The target is a DUF2779 domain-containing protein from Campylobacterales, possibly a single domain of it.

Target sequence: MTNKIINKTYIKTHTKLIRDYFSALTFPIYYLELSEVKQSEKKCSYFFYSLHIEYEDKSIEHKELDIVDNSDSHLTLAAILCKDIPNNVSILSSNIKMQKQIIKDLAIKYESLSPNLISIYENSKDLHCAFKETKEQF

Starting nanobody (the binder), with both chains numbered sequentially: QVQLQESGGGLVQAGGSLRLSCKASGIIFIDYLMTWYRQAPGKERELVALILPSGLAETVDSVKGRFTISRDNVQNTVYLEMNNLKPEDTAVYYCNAWHFDTGRQYWGQGTQVTVSS

The two are predicted to dock like this:
């Protein structure tokens, strides 16, 4: 049970460590969790989507969706990402490898959405990096 | 009460054009992703195009270059301009509103598009 779930308590508990490590972060800070579960028949995908937005005043907004559908879940996810996450913002993820692969695939497939999706891809950083030095000091 | 009303369907010859409209009432229009779907007899409903409140839009490959989606956020209306229509475009076309924050969906009753050869 080593998976960390980003939630409001986790962000509040660790916000100073996170912000000290990532000195170039700008508010608001976007904590994005995105995962894909492919069905065995490859007929469609389910996406788990969770977004926390941390503001400078320490308030946190949260949105969570299961994007379950038929033939269009990939395009729907791409649209949601482009709606919720502005260009050139600070993005942190606990599952960075899977998240970046999903976003890269969407950006390749959906040309008109690609500039925003590429921005999300390029500005996403690995949240776990802030905690590696803490373990070594222990 | 939320209502989505499609119009503009009909019978057209192959190579022809149609413009579908969907008027929304009872929602805050800019909170919704607007999507056109279609369903041919005996087939599953499929996404055709979608559009964000900003006007940023995407279409599926089978209609790319032929169909254009647009929205008027003042009139709470989404459009589908269909050009170079083919018999395989024959379907009932449905308007869908998908709430960005909750995932709540609303559907119109559909408008028939029939393309003859």
């Amino acid at each position: 049970m080593t998976n960390k779930i980003i939630n409001k308590t986790y962000i509040k508990t660790h916000t100073k460590l996170i912000r000290d490590y990532f000195s170039a972060l700008t508010f608001p800070i976007y904590y994005l969790e995105l995962s894909e579960v492919k069905q065995s028949e490859k007929k469609c995908s389910y996406f788990f989507y969770s977004l926390h937005i941390e503001y400078e005043d320490k308030s946190i907004e949260h949105k969570e969706l299961d994007i379950v559908d038929n033939s269009d879940s990939h395009l729907t996810l791409a649209a949601i990402l482009c709606k919720d996450i502005p260009n050139n913002v600070s993005i942190l993820s606990s599952n960075i490898k899977m998240q970046k692969q999903i976003i890269k695939d969407l950006a390749i497939k959906y040309e008109s959405l690609s500039p925003n999706l590429i921005s999300i891809y390029e500005n996403s950083k690995d949240l776990h990096c802030a905690f590696k030095e803490t373990k070594e000091q222990f | 009460q939320v209502q989505l009303q499609e119009s503009g369907g009909g019978l057209v010859q192959a190579g022809g054009s149609l413009r579908l409209s969907c008027k929304a009432s009872g929602i805050i229009f800019i909170d919704y992703l607007m999507t056109w779907y279609r369903q041919a007899p005996g087939k599953e409903r499929e996404l055709v195009a979608l559009i964000l409140p900003s006007g940023l839009a995407e279409t599926v490959d089978s209609v790319k270059g032929r169909f254009t989606i647009s929205r008027d956020n003042v009139q709470n209306t989404v459009y589908l301009e269909m050009n170079n229509l083919k018999p395989e475009d024959t379907a009932v076309y449905y308007c869908n509103a998908w709430h960005f924050d909750t995932g709540r969906q609303y559907w119109g009753q559909g408008t028939q598009v029939t393309v003859s050869s």

Nothing was measured in the lab: all structures and outcomes are computer predictions.

## Design 1: L33F, P53F

Modelling L33F with P53F suggested far poorer binding than the reference, initially the starting nanobody. Leu33 in CDR1 had rested against target Ala79, and Pro53 in CDR2 had grazed target Lys83. Two aromatic rings may have crowded this helix, but no reliable pose emerged to show it.

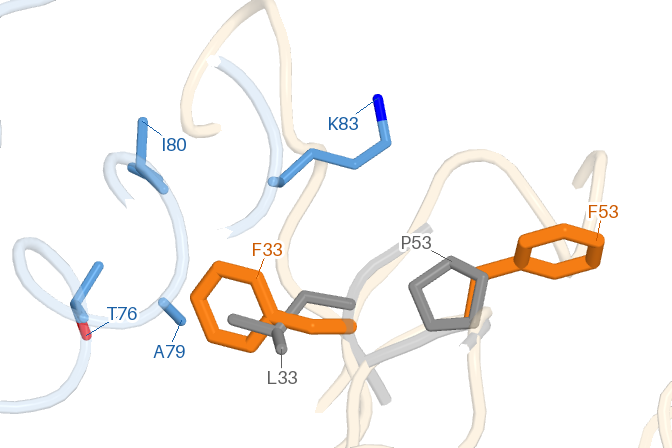
L33F and P53F near target Ala79 and Lys83, with old side chains gray, new ones orange and target residues blue. Each close-up shows one of several predicted models, with close polar atoms joined by dashes; the text follows the consensus of the predictions, so the two can differ.

## Design 2: L33I, L50V, W98G

The L33I, L50V and W98G design was judged strongly detrimental to predicted binding. Leu50 in CDR2 had touched target Leu75 and Ala79, while Trp98 in CDR3 had covered target Leu65, Thr76 and Ile80. Losing so much nonpolar surface plausibly hurt, though the pose was uncertain.

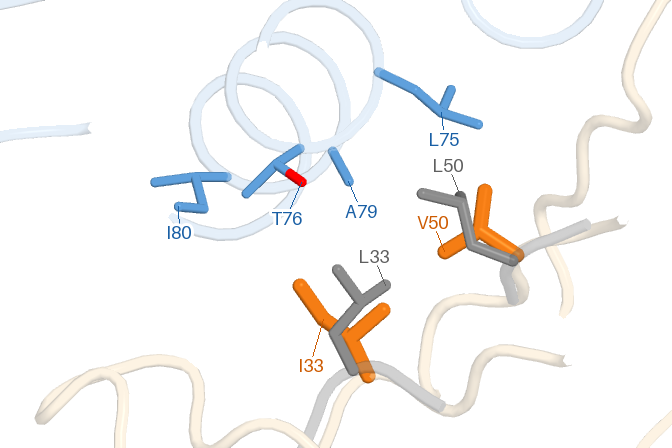
L50V and L33I near target Leu75, Thr76 and Ala79.

## Design 3: P53K, D101E

With P53K and D101E, binding was expected to fall far below the reference. Asp101 in CDR3 had formed a salt bridge with target Lys63, close to the like-charged target Asp84. Glutamate lengthened that acid, and Lys53 may have repelled target Lys83. The model could not place the binder confidently.

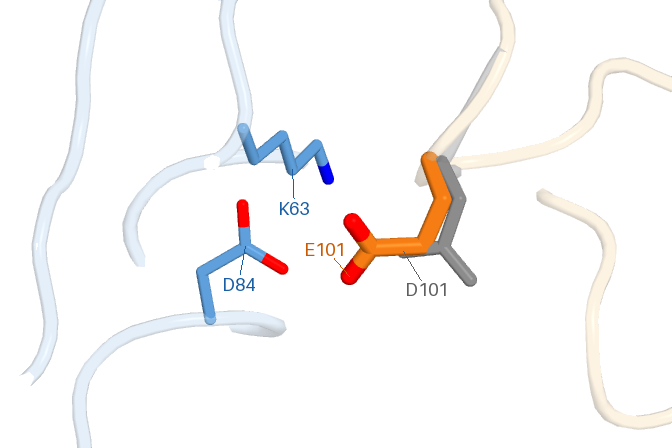
D101E overlaid on the reference pose, with target Lys63 and Asp84.

## Design 4: L56F, W98Y

The binder with L56F and W98Y was predicted to underperform the reference. In CDR2, Phe56 only brushed target Leu113, against which Leu56 had packed. Tyr98 kept target Thr76 and Ile80 but lost Leu65. New contacts from binder Glu58 to target Leu113 and the Glu111 backbone apparently did not compensate.

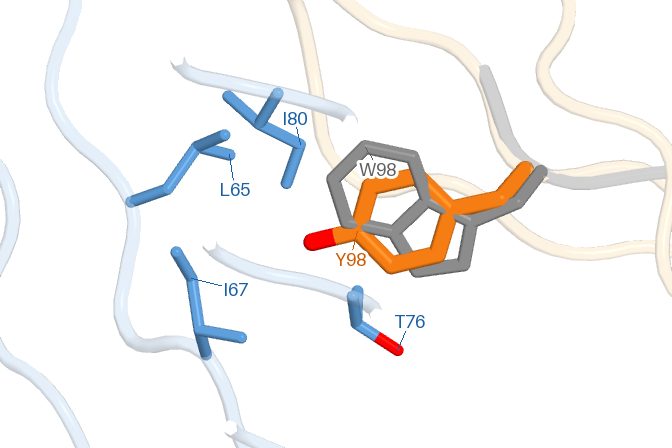
W98Y among target Leu65, Ile67, Thr76 and Ile80.

## Design 5: L50R, F100T

The L50R and F100T design was predicted to bind much worse, with no dependable pose. Arginine put a charge where Leu50 had met nonpolar target Leu75 and Ala79. Threonine removed the ring of CDR3's Phe100, which had lain against target Lys83 while its backbone hydrogen-bonded to target Lys63.

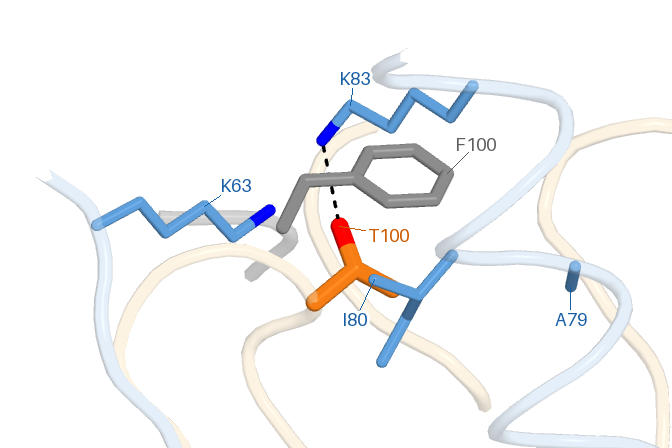
F100T near target Lys63 and Lys83.

## Design 6: E58D, W98R

Modelling E58D with W98R suggested poorer binding. In CDR2, the shorter Asp58 kept Glu58's hydrogen bonds to target Ser112 and its contact with Tyr110, but no longer reached Leu75. Arg98 hydrogen-bonded to target Thr76, giving up Leu65 and Ile80. The binder also shifted, separating its Leu47 from target Asp72 and its Leu50 from target Ala79.

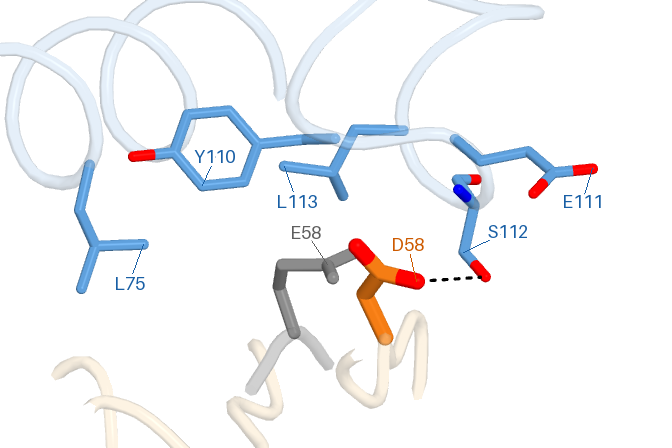
E58D near target Leu75, Tyr110 and Ser112.

## Design 7: L52T, F100Y

For L52T with F100Y, the predicted effect was severely harmful. Leu52 in CDR2 had nestled against target Ala79, Cys82 and Lys83. Both edits introduced hydroxyls at packing positions, which may have been costly to bury, but the pose was too uncertain to tell.

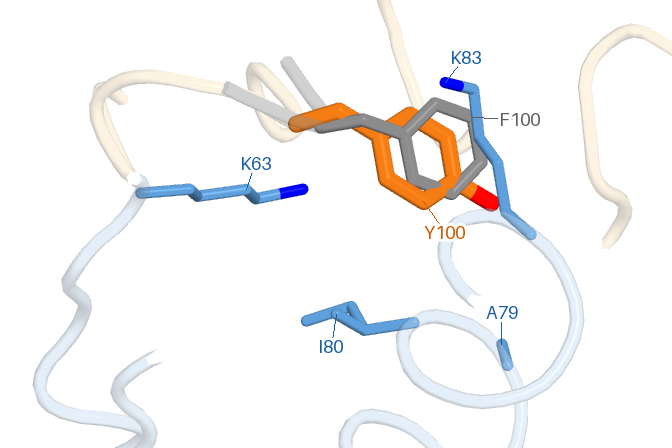
F100Y near target Ala79, Ile80 and Lys83.

## Design 8: L52D, E58L

With L52D and E58L, binding was expected to drop sharply, and no trustworthy pose was found. Aspartate placed a charge at Leu52's largely nonpolar contact. Leucine removed the carboxylate with which Glu58 could hydrogen-bond to target Ser112. Either could have been responsible.

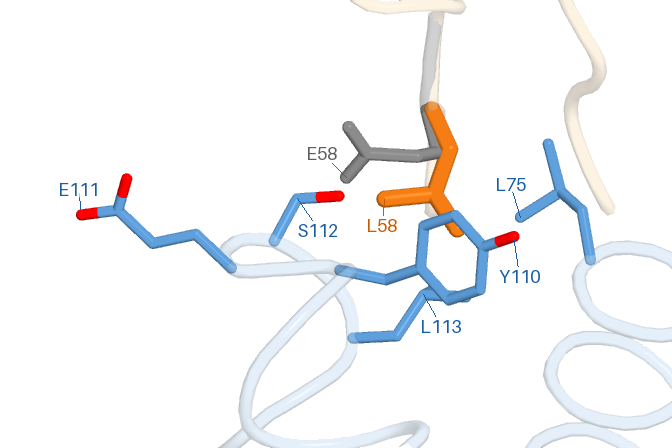
E58L overlaid on the reference pose, with target Leu75, Tyr110 and Ser112.

## Design 9: L52T, F100Y, D101N

The binder with L52T, F100Y and D101N was predicted to trail the reference badly. Asparagine removed the like-charge pairing with target Asp84, but also the salt bridge to target Lys63. The other two edits had already left the pose unresolved in design 7, so its own effect remained unknown.

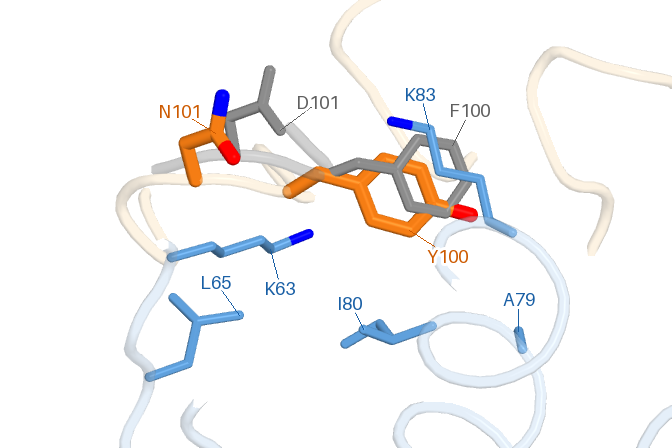
F100Y and D101N near target Lys63, Leu65 and Lys83.

## Design 10: L50V, W98R

The L50V and W98R design was predicted to bind better and became the reference. Val50 kept target Leu75 but lost Ala79. Arg98 still touched target Thr76 and traded Leu65 and Ile80 for a salt bridge to target Asp69. That bridge, absent in design 6, may explain the gain, although neither edit was tested alone.

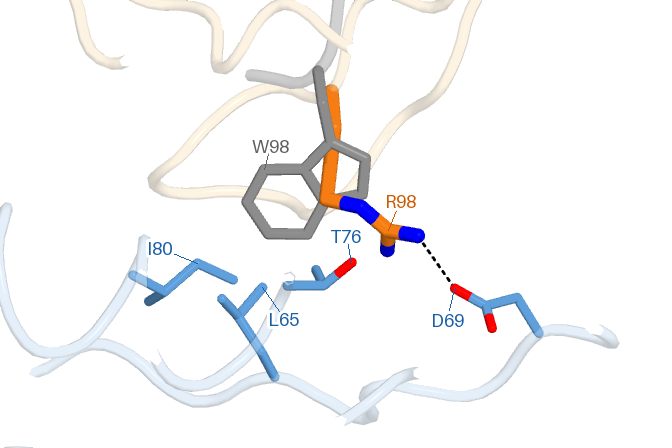
W98R near target Leu65, Asp69, Thr76 and Ile80.

## Design 11: L52V, P53D

Modelling L52V with P53D suggested better binding, and both edits were carried forward. Val52 touched target Ala79 in place of Cys82 and Lys83, while binder Leu56 picked up Cys82. Where Pro53 had made no lasting contact, Asp53 packed against target Lys83 and formed a salt bridge with it. This charge pairing perhaps outweighed the hydrogen bonds to target Ser112 that binder Ala57 and Glu58 lost. Glu58 also gained one to the target's Glu111 backbone.

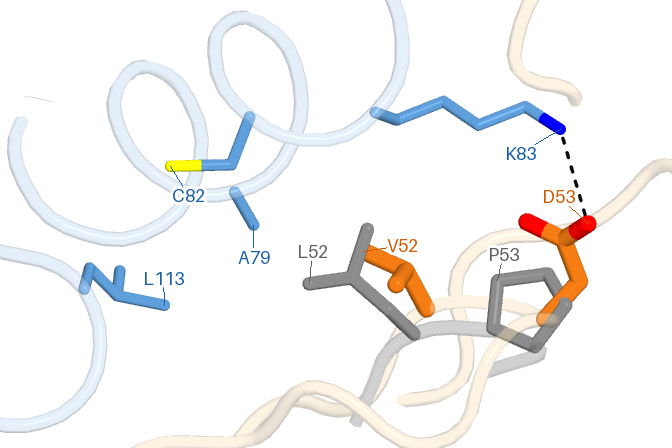
L52V and P53D near target Ala79, Cys82 and Lys83.

## Design 12: L33M, L56R, F100W

The combination of L33M, L56R and F100W was judged very damaging to predicted binding. Arginine brought charge to Leu56's hydrophobic contact with target Cys82 and Leu113, while the other edits put longer or bulkier groups beside target Ala79 and Lys83. Without a reliable pose, the cause stayed unclear.

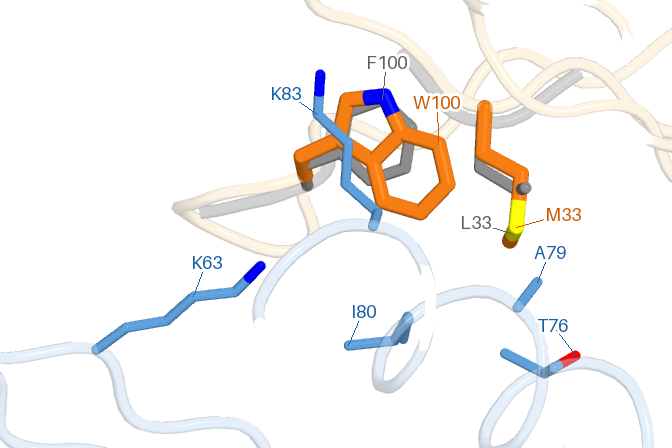
F100W and L33M near target Lys63, Ala79 and Lys83.

## Design 13: E58V, F100Y

With E58V and F100Y, binding was expected to decrease steeply, and the binder's placement was uncertain. Glu58 had stretched along target Leu75, Tyr110 and Leu113 and hydrogen-bonded to the Glu111 and Ser112 backbone. Valine offered neither that reach nor a polar tip, though the hydroxyl on Tyr100 may also have contributed.

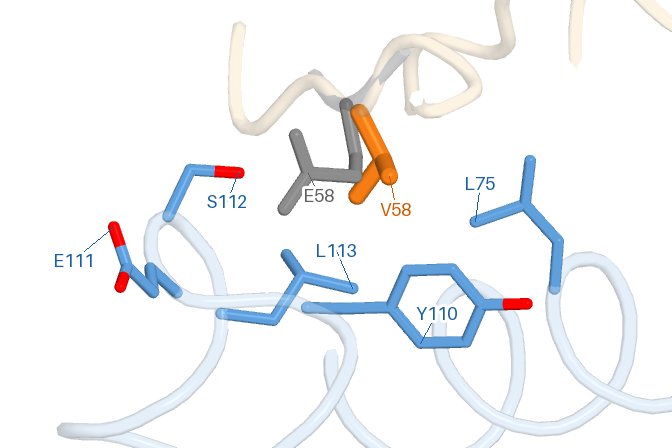
E58V near target Leu75 and Tyr110 through Leu113.

## Design 14: L33V, L56E, F100N

The binder with L33V, L56E and F100N was predicted to fall far short of the reference. The edits shortened the side chain facing target Ala79, put an acid by target Leu113 and removed the ring against target Lys83. Weaker nonpolar packing was a plausible cause, with no firm pose to confirm it.

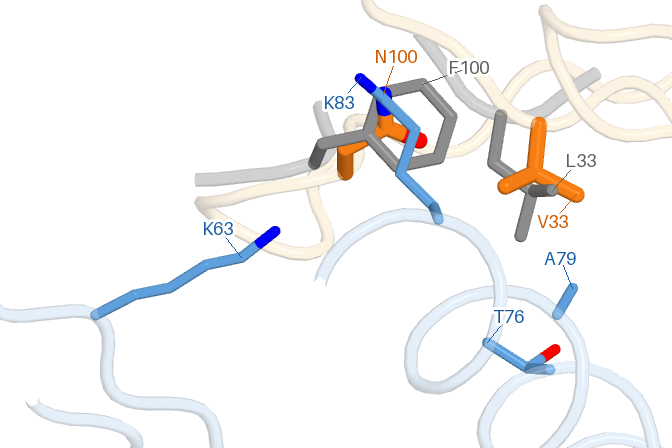
F100N and L33V near target Lys63, Ala79 and Lys83.

## Design 15: V50L, V52I, G103A

The V50L, V52I and G103A design was predicted to bind better and replaced the reference. Restoring Leu50 recovered target Ala79, and Ile52 reached target Lys83 as well as Ala79. Ala103 in CDR3, like glycine, only skimmed target Leu65. Framework Leu47 exchanged target Leu75 for Asp72. Fuller packing on the helix was a likely explanation, though no edit was isolated.

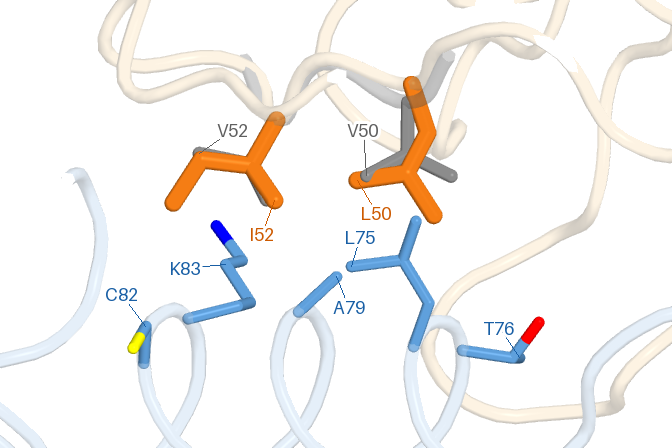
V52I and V50L near target Leu75, Ala79 and Lys83.

## Design 16: L33D, F100L

Modelling L33D with F100L suggested far poorer binding and gave no credible pose. Aspartate set a charge against the methyl group of target Ala79, while leucine replaced the flat ring against target Lys83. Both changes may have weakened the packing.

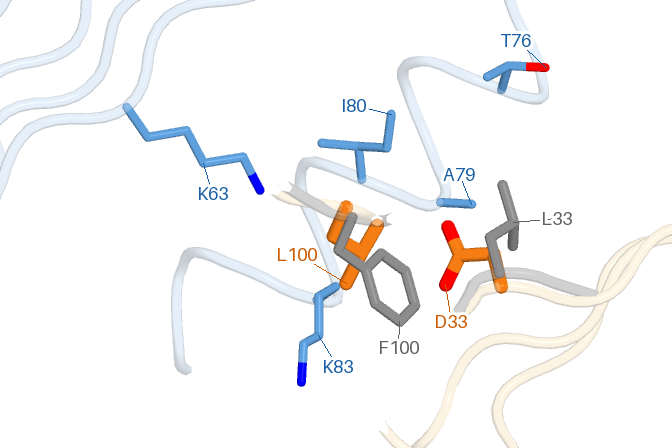
F100L and L33D overlaid on the reference pose, with target Lys63, Ala79 and Lys83.

## What the predictions favor

Design 15 was the best overall, with a confidently modelled interface and far better predicted binding than the start. It carried L52I, P53D, W98R and G103A.

Final sequence: QVQLQESGGGLVQAGGSLRLSCKASGIIFIDYLMTWYRQAPGKERELVALIIDSGLAETVDSVKGRFTISRDNVQNTVYLEMNNLKPEDTAVYYCNARHFDTARQYWGQGTQVTVSS

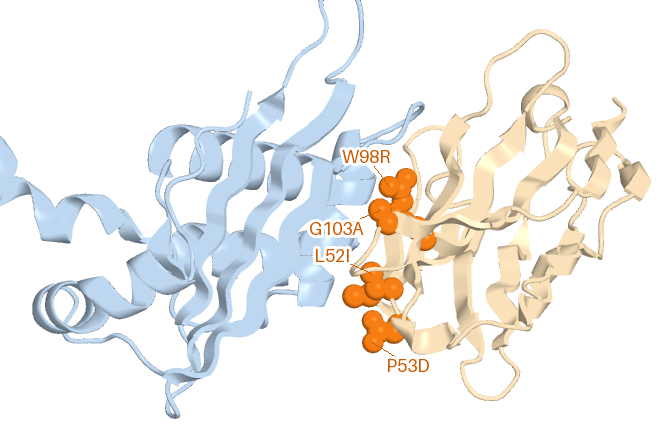
The final complex, with the target pale blue, the binder pale orange and side chains that differ from the start as orange spheres.

The predictions favor aliphatic side chains against the target's helices: Leu33, Leu50 and Ile52 around target Ala79, and Leu56 on target Cys82 and Leu113. They also favor Phe100 against target Lys83, with its backbone bonded to target Lys63.

Around this core, they favor complementary charges: Asp53 for target Lys83, Arg98 for target Asp69 and Asp101 for target Lys63. Glu58 supplies the length and polarity to reach the target's Glu111 and Ser112 backbone. Framework Tyr37 and Leu47, never edited, add hydrogen bonds to target Asp69 and Ser71, respectively.

The predictions argue against polar or charged groups at binder positions 33, 50, 52 and 56, and against replacing Leu33, Leu56, Glu58 or Phe100 even with similar residues. Every such design fared worse, but each combined several edits, so the individual costs remain inferences.